Mutational analysis of a nanobody against a DUF3601 domain-containing protein

The site on this DUF3601 domain-containing protein from Bacillota poses a problem of mixed chemistry. Aromatic and aliphatic side chains from helices and strands lie among polar and acidic loops, so a binder must cover nonpolar surface while satisfying the polar groups it buries. All structures and binding effects described here are computed, and none is measured.

Target sequence: MTGPKKIGFWSDLKAENIGKQRGFLYNGHKYRVIKDFIDYDGTTHNKGEVWTFLAYSFNYYDNGLQWFITFDGDEEWSIPLFLDDMEQQDIDSHPEVYIEVYN

Starting nanobody (VHH) sequence: QVQLVETGGGLVQPGGSLRLSCTASGFDFSKYNMTWYRQAPGKQRELVAVINYNGSEANYTDSVRGRFTISRDNTKNMVYLQMNSLKPEDTAVYYCNVQGGRSWGQGTQVTVSS

Numbering runs sequentially along each chain and follows no antibody scheme. In the starting model, the binder's CDR1 lies against target Glu16, Asn17 and Tyr61, while CDR2 and nearby framework cover target Phe9, Trp10 and Leu13 to Ala15. CDR3 runs along target Asn59 to Leu65 and reaches Tyr40 and Phe82. Each candidate adds one binder mutation to the current lead, initially the starting design, and is compared with that lead.

The first candidate changes serine 103 to isoleucine in CDR3, where the serine only grazes target Asp62. The mutation is predicted to be neutral and is not kept. Isoleucine makes equally little contact, suggesting that the position contributes little in this pose.

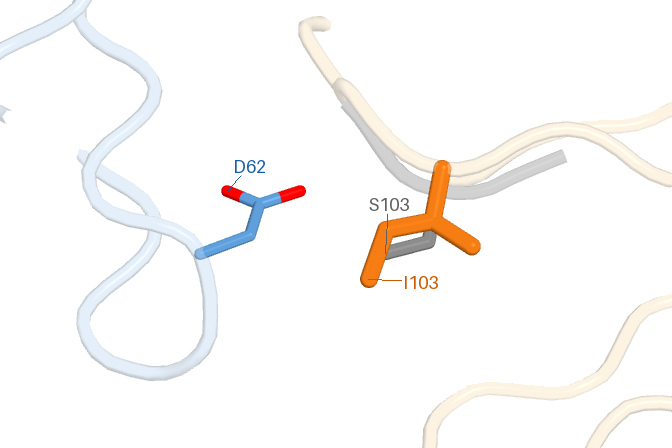
Serine 103 to isoleucine beside target Asp62, with the old side chain in gray, the new one in orange and target residues in blue. Dashes in these pictures mark polar contacts in a single prediction; some don't hold up in repeat predictions, and the text doesn't count them.

Arginine 102 to tyrosine alters a CDR3 residue that rests against target Tyr40, Asp62, Gly64 and Phe82. The arginine also hydrogen bonds to the backbone of target Leu65 and Leu81, and through its own backbone to Asp62. The predicted effect is deleterious. No reliable pose emerges, but a phenol is unlikely to replace the several hydrogen bond donors of a guanidinium group.

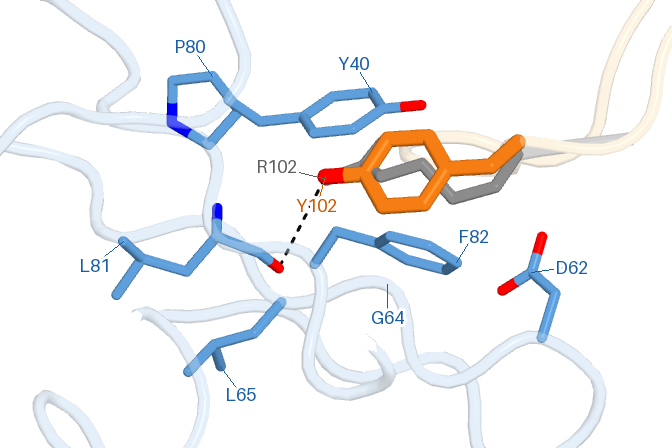
Arginine 102 to tyrosine, with target Tyr40, Leu65, Leu81 and Phe82.

Glycine 100 to leucine adds a side chain where the CDR3 backbone hydrogen bonds to target Asn59. This too is predicted to be damaging. Leucine contacts target Gln66 and Phe68, but binder Arg102 loses its hold on target Gly64 and Leu65, so the added bulk may displace the loop.

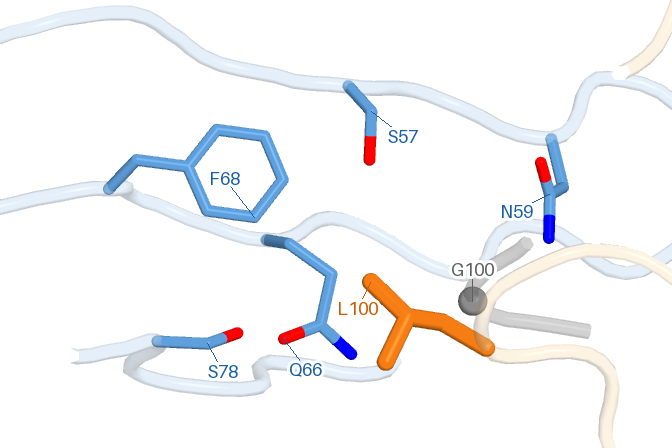
Glycine 100 to leucine, with target Asn59, Gln66 and Phe68.

The adjacent CDR3 residue, whose main contact is a backbone hydrogen bond to target Asn59, is changed from glutamine 99 to methionine. The mutation is predicted to be beneficial, and this candidate becomes the current lead. Methionine keeps the bond and nestles against target Trp10, Ile18 and Phe68, a nonpolar cluster that probably suits a flexible thioether better than an amide. Several other contacts shift, and binder Arg102 gains a salt bridge to target Asp84.

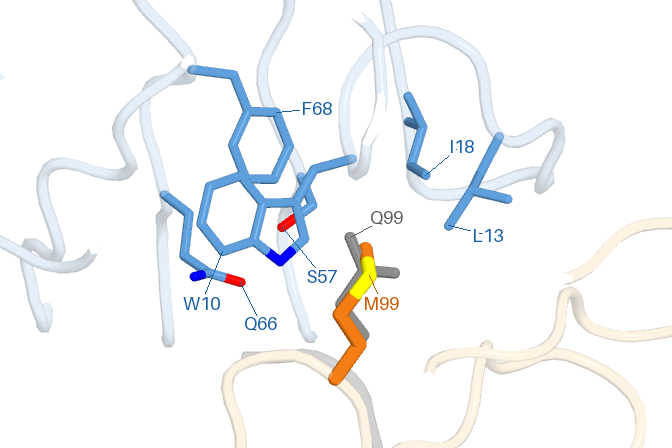
Glutamine 99 to methionine, with target Trp10, Leu13, Ile18 and Phe68.

In this lead, the backbone of binder Gly100 bonds to target Gln66 instead of Asn59. Changing glycine 100 to aspartate is predicted to be strongly deleterious. The complex cannot be modelled with confidence, though the cost of burying a carboxylate is a plausible cause.

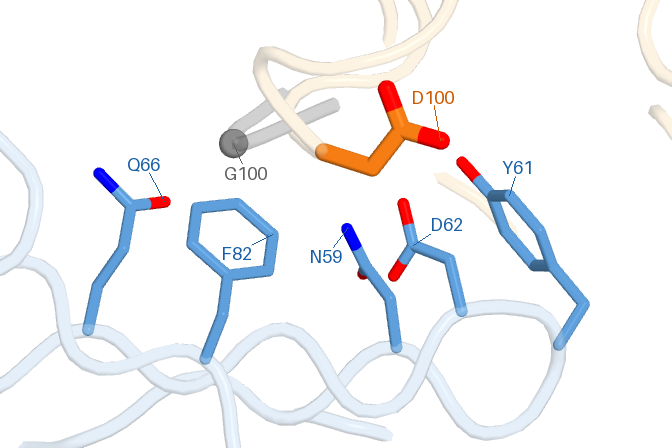
Glycine 100 to aspartate, laid onto the earlier design's pose, with target Asn59, Asp62 and Gln66.

Glycine 100 to serine starts from the same backbone contact with target Gln66. It is predicted to be highly advantageous and joins Met99 in the current lead. Serine retains that contact and adds hydrogen bonds to target Gln66 and to both the side chain and backbone of Ser57. A small, uncharged hydroxyl appears to fit where leucine and aspartate do not. Elsewhere, the backbone of binder Asp28 gains a bond to target Tyr61, while the salt bridge to Asp84 disappears.

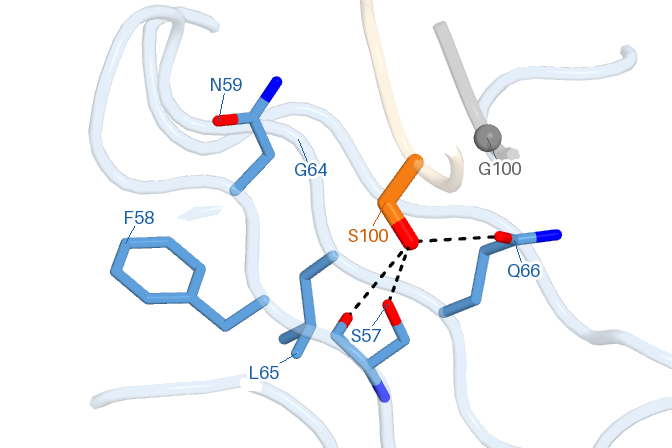
Serine in place of glycine 100, with target Ser57, Asn59 and Gln66.

In CDR1, asparagine 33 to threonine replaces a residue that brushes target Leu13, Lys14, Ala15 and Ile18. The candidate is set aside because the mutation is predicted to be deleterious. Threonine makes the same faint contacts, and the mixed gains and losses elsewhere do not explain the result.

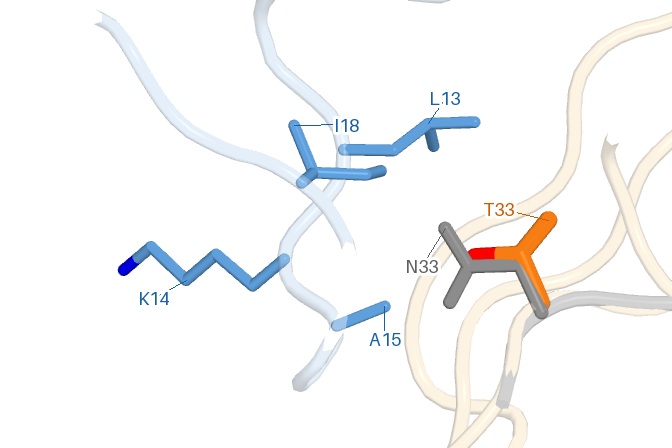
Asparagine 33 to threonine, with target Leu13, Lys14, Ala15 and Ile18.

Tyrosine 32 to leucine removes a CDR1 ring that lies against target Asn17 and Tyr61. The exchange is predicted to be tolerated, with no gain, so tyrosine stays. Leucine touches both residues, which suggests that nonpolar bulk is sufficient here.

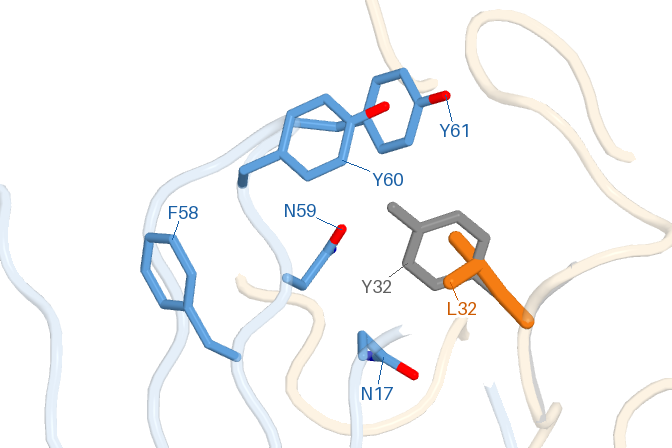
Tyrosine 32 to leucine, with target Asn17, Tyr60 and Tyr61.

Arginine 102 to tryptophan revisits the residue lodged among target Tyr40, Gly64 and Phe82 and bonded to the backbone of Leu65 and Leu81. A severely damaging effect is predicted. As with tyrosine, the pose is uncertain, and a rigid ring presumably cannot reproduce the reach and bonding of arginine.

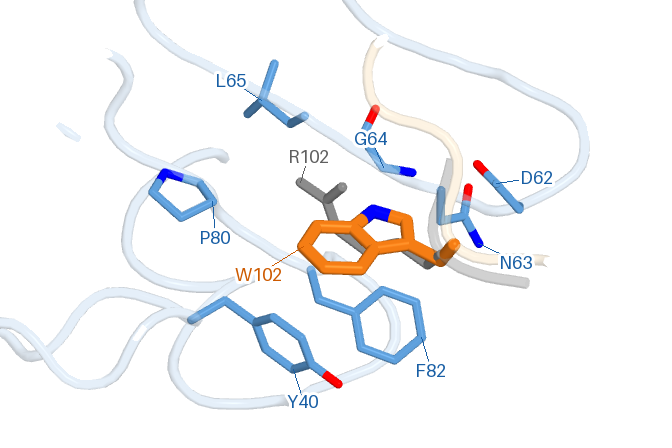
Arginine 102 to tryptophan, with target Tyr40, Gly64, Leu65 and Phe82.

Arginine 102 to lysine places a different cation among the same target residues. This mutation is also predicted to be strongly deleterious. Lysine preserves the packing and the backbone bond to target Asp62, but bonds to neither Leu65 nor Leu81. Positive charge alone seems insufficient, probably because a compact amine cannot span those backbone carbonyls as guanidinium can.

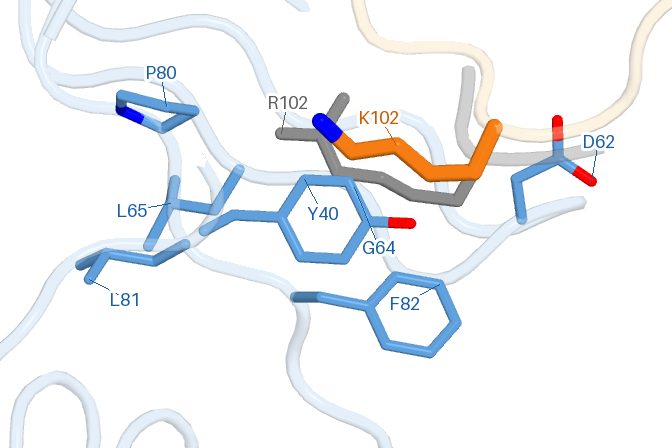
Arginine 102 to lysine, with target Asp62, Leu65, Leu81 and Phe82.

In CDR2, asparagine 52 to glutamine lengthens a side chain that hydrogen bonds to the backbone of target Lys14. The change is predicted to be advantageous and is carried forward with Met99 and Ser100. Glutamine keeps the bond and also packs against Lys14, while binder Met99 now reaches target Leu13. The extra methylene likely improves the fit without sacrificing the amide.

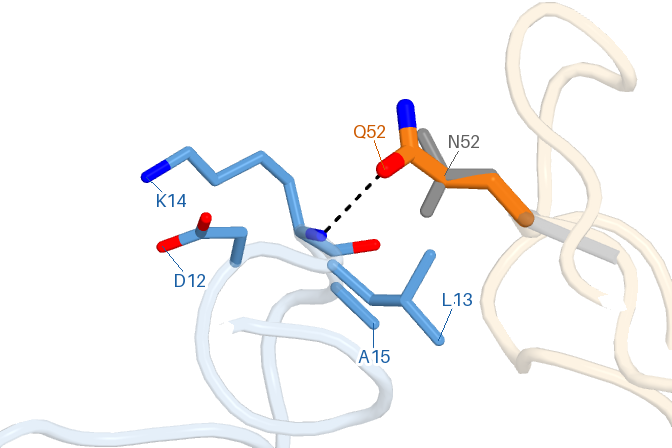
Asparagine 52 to glutamine, with target Leu13, Lys14 and Ala15.

Serine 100 to tyrosine enlarges the residue bonded to target Ser57 and Gln66. The prediction is for a strongly damaging effect. Tyrosine hydrogen bonds to target Thr2 and Asp41 and touches Gln66 and Pro80, but abandons Ser57, and binder contacts with target Phe9, Leu13 and Tyr61 are lost. As with leucine, excess bulk seems to disturb the wider interface, outweighing the new contacts.

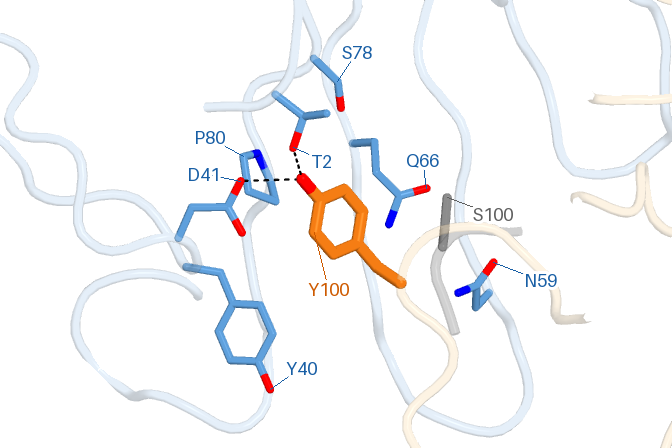
Serine 100 to tyrosine, with target Thr2, Asp41, Gln66 and Pro80.

Arginine 102 to glutamine puts a neutral amide in place of the group bonded to the backbone of target Leu65 and Leu81. It is predicted to be highly deleterious. Packing persists but both bonds vanish, probably because glutamine is too short. Binder Ser100 and Ser103 also lose hydrogen bonds, to the backbone of target Ser57 and to Asp62 respectively.

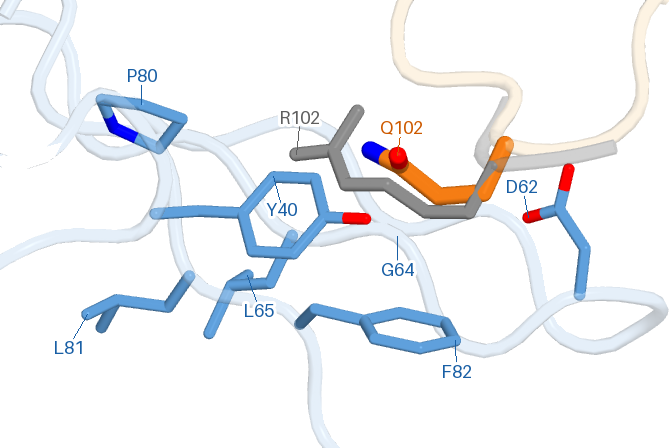
Arginine 102 to glutamine, with target Tyr40, Gly64, Leu65 and Leu81.

Phenylalanine 27 to tyrosine adds a hydroxyl to a CDR1 ring that rests on target Tyr61. The predicted effect is neutral, leaving the current lead unchanged. The ring keeps its contact, and the hydroxyl finds no evident partner on the target.

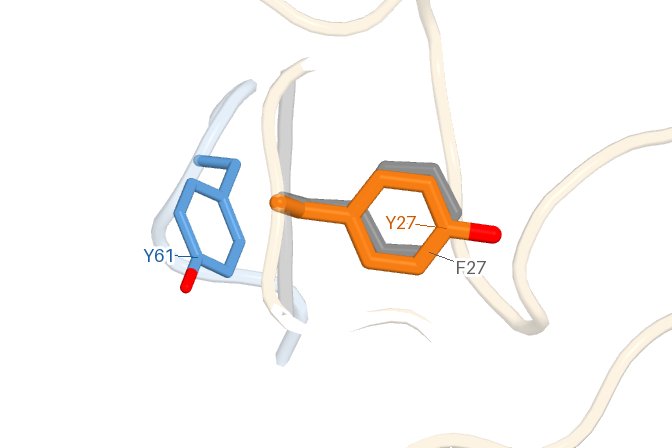
Phenylalanine 27 to tyrosine, beside target Tyr61.

Arginine 102 to aspartate reverses the charge next to target Tyr40, Phe82 and the backbone of Leu65 and Leu81. The reversal is predicted to be severely damaging. Aspartate hydrogen bonds to Tyr40 and still touches Phe82, but a carboxylate cannot donate to backbone carbonyls. Loss of the bonds to Leu65 and Leu81, shared with lysine and glutamine, is the likely common cause.

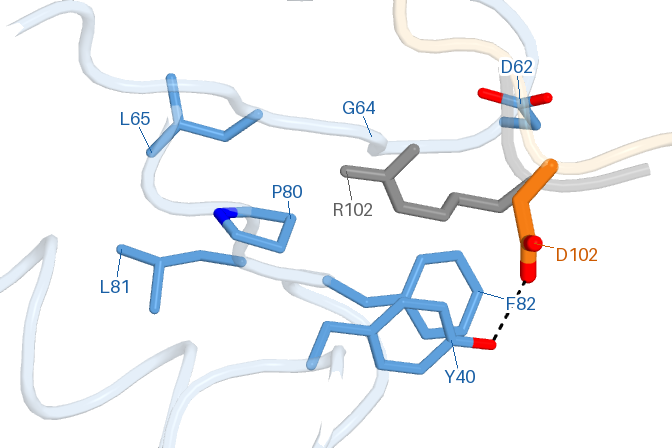
Arginine 102 to aspartate, with target Tyr40, Leu65, Leu81 and Phe82.

Lysine 31 to proline changes a CDR1 residue that leans on target Glu16. This mutation is predicted to be deleterious and is not retained. Proline only skims target Ala15 and Glu16, and binder Asp28 loses its bond to target Tyr61. Removing a cation near an acid and constraining the loop may both contribute.

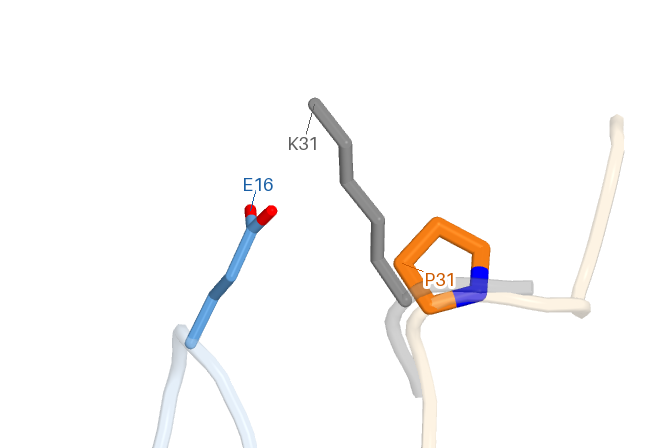
Lysine 31 to proline, beside target Glu16.

The best design overall combines glutamine 99 to methionine, glycine 100 to serine and asparagine 52 to glutamine. Its interface is modelled with confidence, and it is predicted to bind far better than the starting nanobody.

Final sequence: QVQLVETGGGLVQPGGSLRLSCTASGFDFSKYNMTWYRQAPGKQRELVAVIQYNGSEANYTDSVRGRFTISRDNTKNMVYLQMNSLKPEDTAVYYCNVMSGRSWGQGTQVTVSS

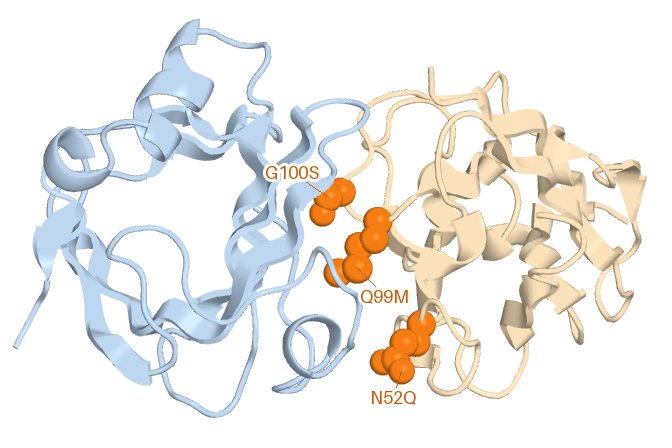
The whole final complex, with the target in pale blue, the binder in pale orange and side chains that differ from the start as orange spheres.

For this target, the predictions favor an interface centered on CDR3. Binder position 102 calls for arginine, bonded to the backbone of target Leu65 and Leu81. Position 100 favors a small hydroxyl facing target Ser57 and Gln66, and position 99 a flexible nonpolar chain against target Trp10, Leu13, Ile18 and Phe68. In CDR2, glutamine at 52 both bonds to and packs on target Lys14. Binder Leu47, Val50 and Asn59 cover target Phe9, although their importance is untested.

Around target Tyr61, the predictions accept phenylalanine or tyrosine at binder position 27 and tyrosine or leucine at 32, while position 103 tolerates isoleucine in the starting design. They disfavor every tested replacement of Arg102, including lysine, as well as bulk or negative charge at 100, proline at 31 and threonine at 33.